# Nanobody substitutions at the interface with a bacterial DOPA 4,5-dioxygenase-related protein

The target was a bacterial DOPA 4,5-dioxygenase-related protein.

Target sequence: MIKADDTPASVRPSAEKGTPTSMQDIHGYHAHIYFNAQTLDQARALCEAATEKFAVQMGRVHQKLVGPHPDWSCQLAFGHELLADVTLWLALNRDGLVVFLHPLTGNELRDHTDHAIWMGEVRPLDLSALTC

Starting nanobody sequence: QWQLVESGGGLVQAGGSLRLSCTASGFLIRINDIGWYRQTAGNEREWVAFIKTSGRTDYADSVKGRFTISRDNAKNTVYLQMNSLKPEDTAVYYCATVDLDDDGAPQYWGQGTPVTVSS

This is the structural model for those sequences.
Amino acid sequence: MIKADDTPASVRPSAEKGTPTSMQDIHGYHAHIYFNAQTLDQARALCEAATEKFAVQMGRVHQKLVGPHPDWSCQLAFGHELLADVTLWLALNRDGLVVFLHPLTGNELRDHTDHAIWMGEVRPLDLSALTC
Amino acid sequence: QWQLVESGGGLVQAGGSLRLSCTASGFLIRINDIGWYRQTAGNEREWVAFIKTSGRTDYADSVKGRFTISRDNAKNTVYLQMNSLKPEDTAVYYCATVDLDDDGAPQYWGQGTPVTVSS
Repeated sequence: MIKADDTPASVRPSAEKGTPTSMQDIHGYHAHIYFNAQTLDQARALCEAATEKFAVQMGRVHQKLVGPHPDWSCQLAFGHELLADVTLWLALNRDGLVVFLHPLTGNELRDHTDHAIWMGEVRPLDLSALTC
Repeated sequence: QWQLVESGGGLVQAGGSLRLSCTASGFLIRINDIGWYRQTAGNEREWVAFIKTSGRTDYADSVKGRFTISRDNAKNTVYLQMNSLKPEDTAVYYCATVDLDDDGAPQYWGQGTPVTVSS
């Protein structure tokens, strides 16, 4: 069995000091497509097109704020083999929608901060959902 | 095609143990948050445990210390080890992908595996 606790201690200095992240720690990726009531149909169409073109998993089209996200959002989930294609396709087709892409490692907080990739603009996340 | 298939259920005496498996095909366990749920004759489906993509786990109070959720990414499988089983653990057990950002709402369910704990 893998060591029981992948989560670093919540103590600020010890967590940063003891946990260098490598590419081997990456299990996959989430890309969050951000939108609002005016861009809902556009975002849904983008995510559905992604599932038609790639073997990505599409989450719910949230018409409310969920998790750390500052806007309505829809999640795409995928493995490393799709990273280059999905990232480039989103960059070329997002058409003004903000995209928040991050890897999945054992450290959710860092995945949403130090490891974040933004397309369009950087948006403020509610990190309090991630500190537990 | 997406499938979640539970297995490992059966009849067991009180105090005994079972290990349930939830195997995915068509998608990757490691990029999903996964939960176990159970449904008793009382018609309520209740949450039992989850495991996040990060590996972090949590449990319902009724099973803490007795049940352990784990996963094997190479086998695309999540497990629920159930120890010290009690008659009230009798239920059909389901795994599901869950949206933990939305109060743990289940997104896709398996078919279920029945567990009966006899006194």

All structures and effects on binding were computed, and none was tested by experiment.

## Contacts of the three CDR loops

The first mutant, F27Y in CDR1 of the nanobody (numbered sequentially along the chain), was predicted to leave binding essentially unchanged. The phenylalanine had rested against target Q57, whereas the tyrosine lay against target E81, and nanobody W2 also lost its contact with Q57. The more polar ring appeared to exchange partners without net benefit, so the starting design remained the current lead.

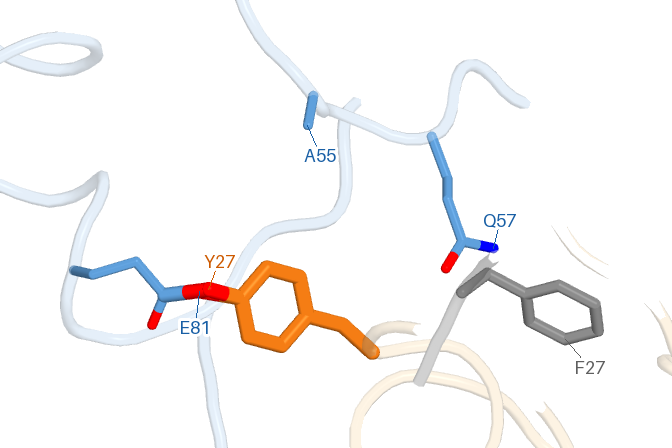
F27Y near target A55, Q57 and E81, with the old side chain in gray, the new one in orange and target residues in blue. Each close-up shows one of several predicted models, with close polar atoms joined by dashes; the text counts only contacts that most of the models share.

K52N + D101F, spanning CDR2 and CDR3, was neither favored nor disfavored by the calculation. The salt bridge from K52 to target E108 became a hydrogen bond from the neutral asparagine. F101 retained the packing against target V66 and G67 and extended it to P68, but the backbone hydrogen bond with G67 disappeared, as did the contact of nanobody D102 with V66. Added nonpolar contact may have offset the polar losses, and the pair was set aside.

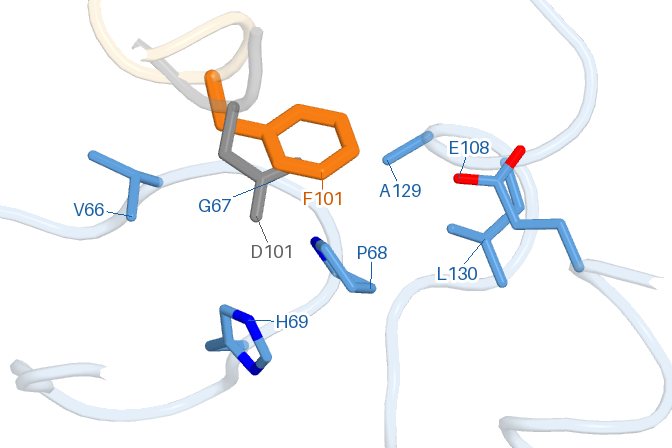
D101F shown with the target segment V66, G67, P68 and H69.

K52V + D102E was predicted to weaken binding. Valine, short and uncharged, scarcely reached target E108, and that salt bridge was lost. The longer glutamate at 102 preserved the salt bridges to target R60 and K64, but lay against H62 and K64 instead of H62 and V66. Elsewhere, nanobody D101 gained a hydrogen bond to target H69, while F27 parted from target Q57 and R56 lost its hydrogen bond to target C132. Leaving E108 without its polar partner was a plausible cost, although the two substitutions could not be separated.

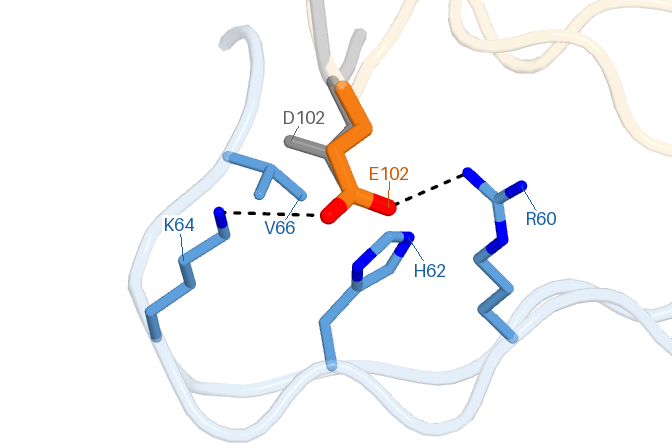
D102E among target R60, H62, K64 and V66.

R56A, in CDR2, made no appreciable difference to predicted binding. The arginine had lain against target C132, the last residue of the chain, and hydrogen-bonded to its backbone, whereas alanine made no persistent contact. This interaction therefore seemed dispensable, but removing it brought no advantage and the current lead kept R56.

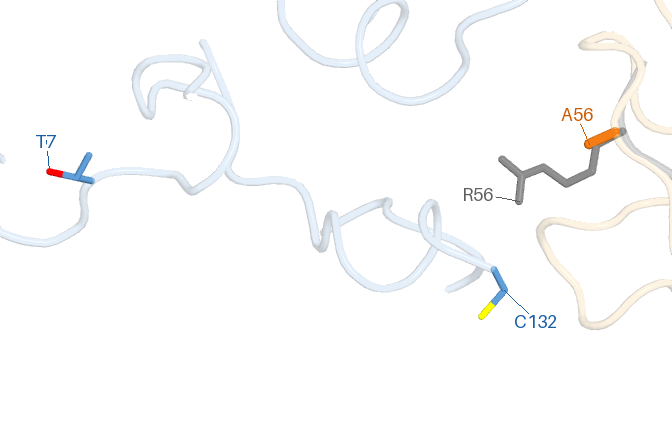
R56A with target T7 and C132.

I31L + D102T, in CDR1 and CDR3, was strongly disfavored by the calculation. In the current lead, I31 sat against target Q57, A77, F78 and L104 and made a backbone hydrogen bond to target H30, while D102 paired with target R60 and K64. The mutant could not be placed reliably on the target, so its contacts offered no explanation. Leucine branches farther from the backbone than isoleucine, and threonine lacks the charge of aspartate, so either a poorer fit or lost charge pairing could have contributed.

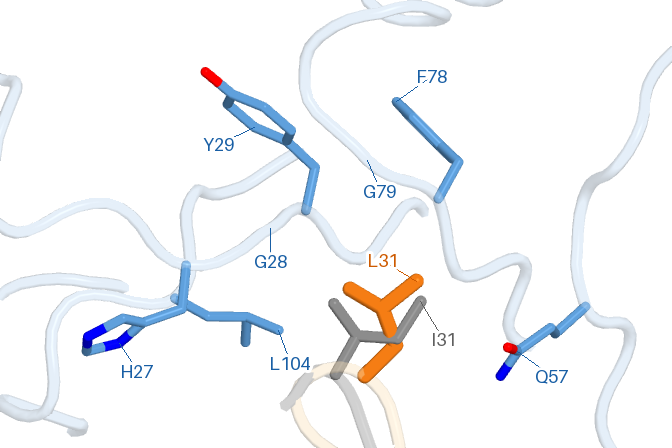
I31L with surrounding target residues, including G28, Q57, F78 and L104.

Q107D, in CDR3, was predicted to strengthen binding. The glutamine had only grazed target G59 and R60, whereas the aspartate formed a salt bridge with R60. Placing a carboxylate beside this basic loop residue probably accounted for the gain. Nanobody R56 lost its hydrogen bond to target C132, an interaction that had already appeared dispensable. This mutant became the current lead.

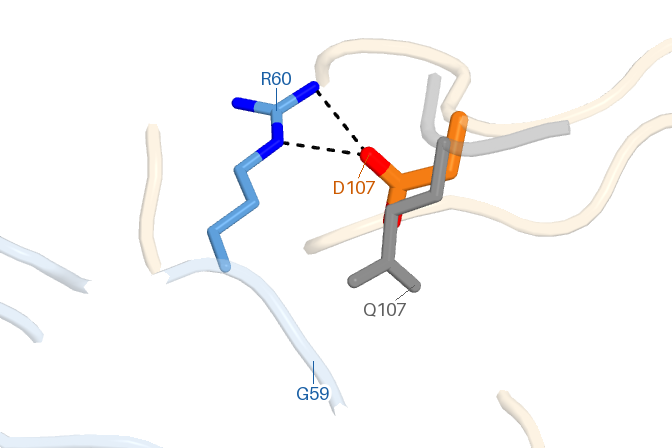
Q107D beside target G59 and R60.

## The target strands and their neighboring loops

The calculation favored I31V + A105R, introduced into CDR1 and CDR3 of the Q107D design. Valine kept the backbone hydrogen bond to target H30 and the packing against A77 and L104, gave up target Q57 and F78, and gained G28. At 105, where alanine had hardly reached target R60, arginine lay against it despite their like charges, and nanobody D102 lost its salt bridge to R60. The smaller β-branched residue may have fitted the strands better, or the long arginine may have added useful packing, but neither was tested alone. Both substitutions were carried forward in the current lead.

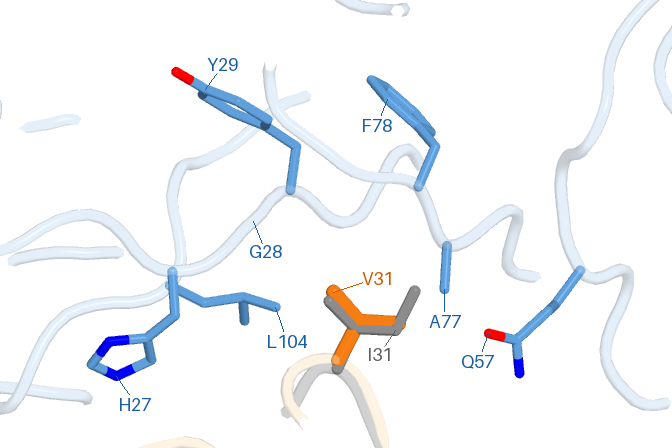
I31V with nearby target residues, including G28, Q57, A77, F78 and L104.

S54L, in CDR2, was predicted to weaken binding greatly. Serine had touched only target G106, while leucine spread across target L104, T105, G106 and E108. Nanobody V31 gained contact with target F78, but D101 lost its backbone hydrogen bond with target G67. A bulky nonpolar group may have crowded this partly polar surface and disturbed the seating of CDR3. More extensive contact did not mean a better fit, and serine was retained.

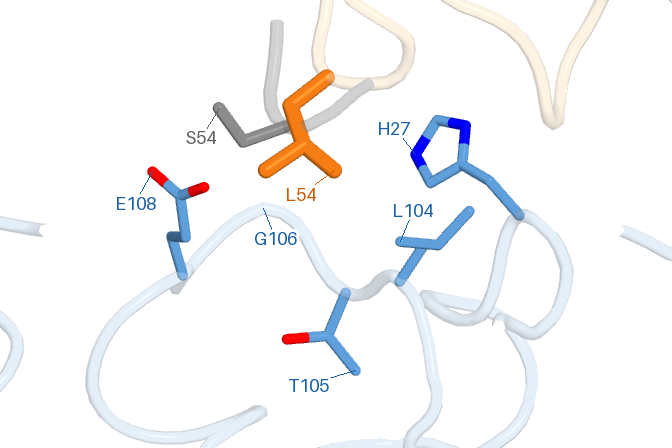
S54L with target H27, L104, T105, G106 and E108.

V31P + R105L was heavily disfavored relative to the current lead. Proline kept the backbone hydrogen bond to target H30 and lay against A77 and F78, but no longer against G28 or L104. Leucine at 105 still rested on target R60, and the salt bridge from D102 to that residue returned. The whole nanobody shifted: W2 met target T51, R30 hydrogen-bonded to the backbone of target I26, and N32 lost its hydrogen bond to target Q57. The constrained proline backbone may have repositioned CDR1, although a contribution from the leucine could not be excluded.

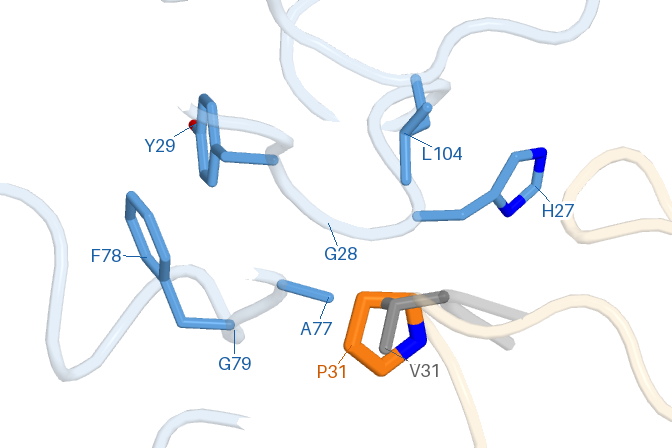
V31P with nearby target residues, including G28, A77, F78 and L104.

## The CDR3 tip and the interface margin

With G104F in CDR3, predicted binding stayed level with that of the current lead. Neither glycine nor phenylalanine made lasting contact with the target. The aromatic ring apparently found no surface against which to bury itself, and it was not adopted.

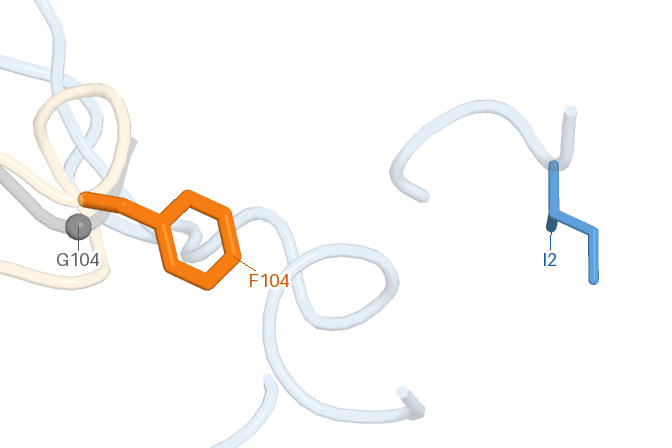
G104F shown with target I2.

Y59E, in CDR2, was also neutral in the calculation. Both the tyrosine and the glutamate stood clear of the target, so the added charge presumably had no partner there. The current lead kept its tyrosine.

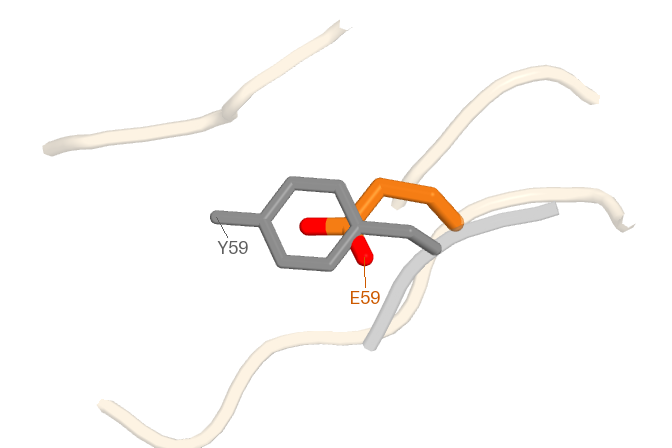
Y59E, with no target residue near enough to be drawn.

D101S had little effect on modeled binding. The serine preserved the backbone-to-backbone hydrogen bond with target G67 and the packing against V66, although the packing against G67 lapsed. The aspartate had formed no salt bridge, which suggested why its charge could be spared at this CDR3 position. The substitution was not carried forward.

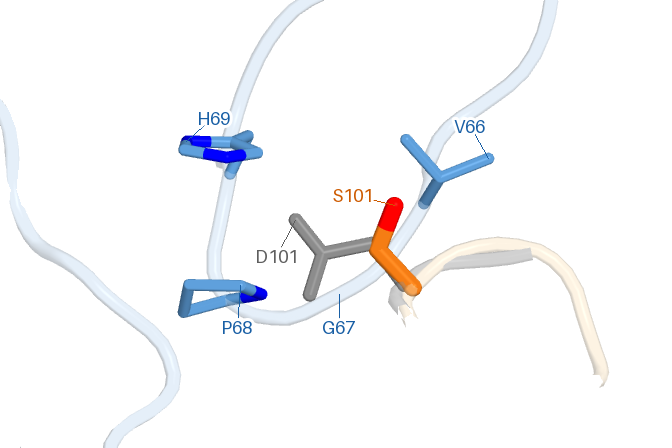
D101S beside target V66, G67, P68 and H69.

The calculation was indifferent to G104N. Like the glycine it replaced, asparagine did not engage the target in any sustained way. Since an aromatic and a polar side chain had fared alike, position 104 seemed to lie outside the working interface, and glycine stayed.

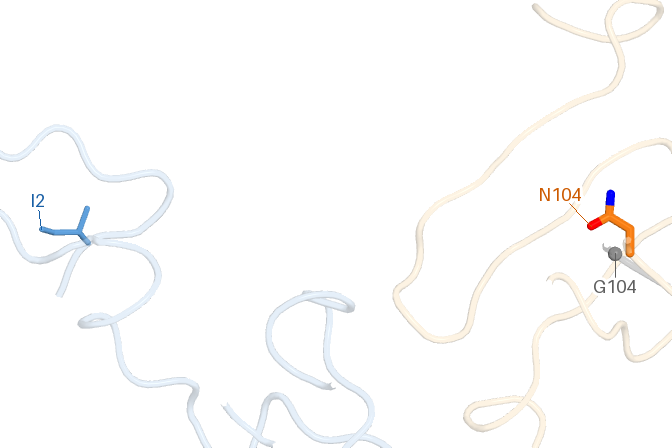
G104N shown with target I2.

D101T was predicted to bind about as well as the current lead, which it did not replace. Threonine maintained the packing against target V66 and G67 but lacked the backbone hydrogen bond. Taken with the serine and phenylalanine mutants, this indicated a tolerant position. It also suggested that loss of the same hydrogen bond could not alone explain the large penalty of S54L.

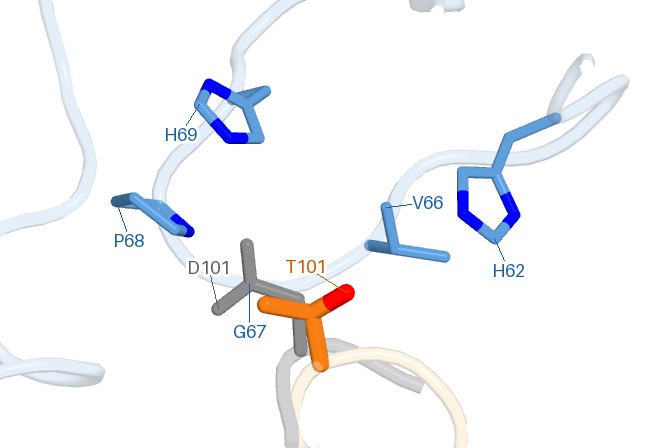
D101T with target H62, V66, G67, P68 and H69.

## The CDR1 edge and the CDR3 flank

R30S, in CDR1, was predicted to strengthen binding. Serine made the same contacts as arginine, lying against target H27 and hydrogen-bonding to its backbone, so the contacts did not explain the gain. Possibly a short polar residue did the same work without the cost of confining a long, flexible, charged side chain. The substitution joined the current lead.

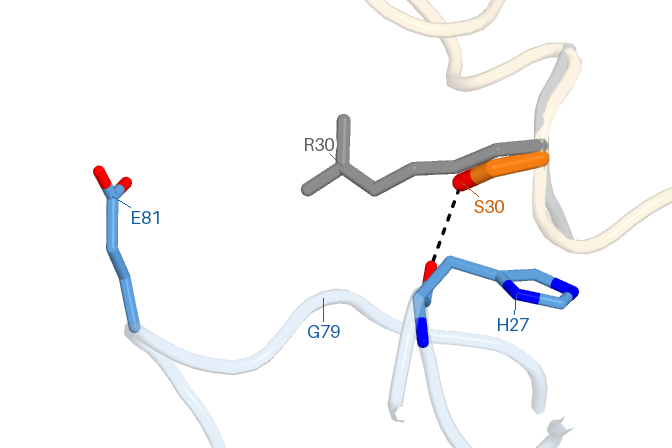
R30S near target H27, G79 and E81.

Y108R, at the end of CDR3, left predicted binding much as it was. Neither the aromatic ring nor the positively charged side chain held a stable contact with the target, which probably explained the tolerance. Tyrosine was kept.

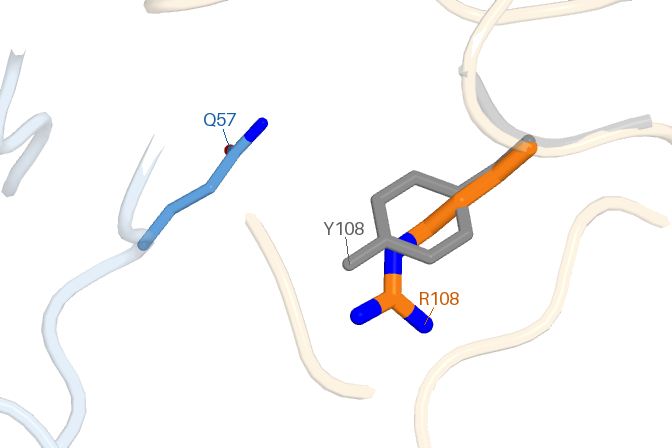
Y108R shown with target Q57.

R105Q was neither favored nor disfavored against the current lead. Glutamine still lay against target R60 but removed the positive charge near target R60 and K64, and nanobody D102 recovered its salt bridge to R60. The apparently better electrostatics brought no computed gain, so arginine remained. Its charge seemed unnecessary, although whether packing at 105 or the valine at 31 had produced the earlier improvement stayed unresolved.

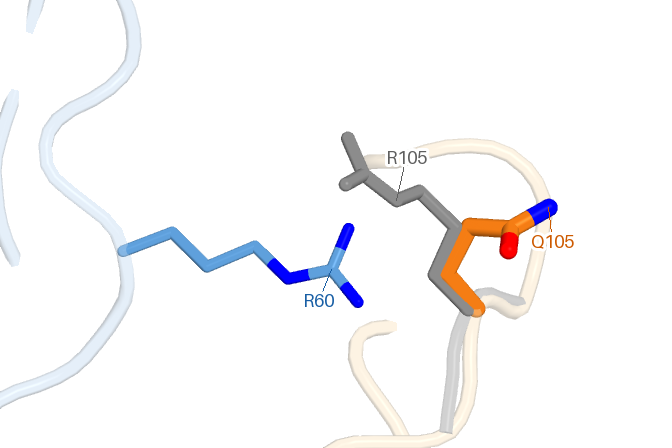
R105Q beside target R60.

## The interface as a whole

The best design carried R30S + I31V + A105R + Q107D. The calculation favored it by a wide margin over the starting nanobody, and its interface was modeled with confidence.

Final nanobody sequence: QWQLVESGGGLVQAGGSLRLSCTASGFLISVNDIGWYRQTAGNEREWVAFIKTSGRTDYADSVKGRFTISRDNAKNTVYLQMNSLKPEDTAVYYCATVDLDDDGRPDYWGQGTPVTVSS

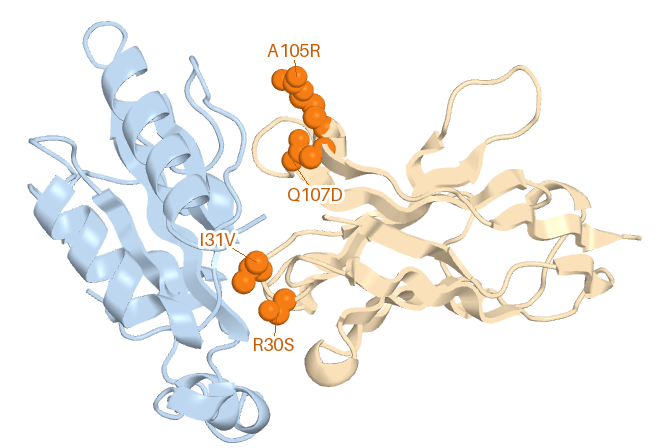
The final complex, with the target in pale blue, the nanobody in pale orange and side chains that differ from the start as orange spheres.

On the target strands, the predictions favored compact nanobody side chains. Position 31 suited a β-branched hydrophobic residue, with valine lying against target G28, A77 and L104 and its backbone bonded to target H30. At 30, serine was preferred to arginine beside target H27. Around them, W2, F27 and N32 met target Q57, while T53 contacted target L104 and H27. Position 54 suited a small serine against target G106, and position 52 appeared to want a polar partner for target E108.

At the basic target loop containing R60 and K64, the predictions favored an acidic CDR3. The clearest case was D107, paired with R60. D102 paired with K64, and both mutants that replaced it were disfavored, though each carried a second substitution. Position 101 accepted varied side chains against target V66, and 105 accepted arginine or glutamine against R60, while the substitutions tried at 27, 56, 59, 104 and 108 offered no gain.

The predictions argued most directly against a bulky leucine at 54. From paired substitutions only, they also argued against leucine or proline at 31, valine at 52, and glutamate or threonine in place of the aspartate at 102.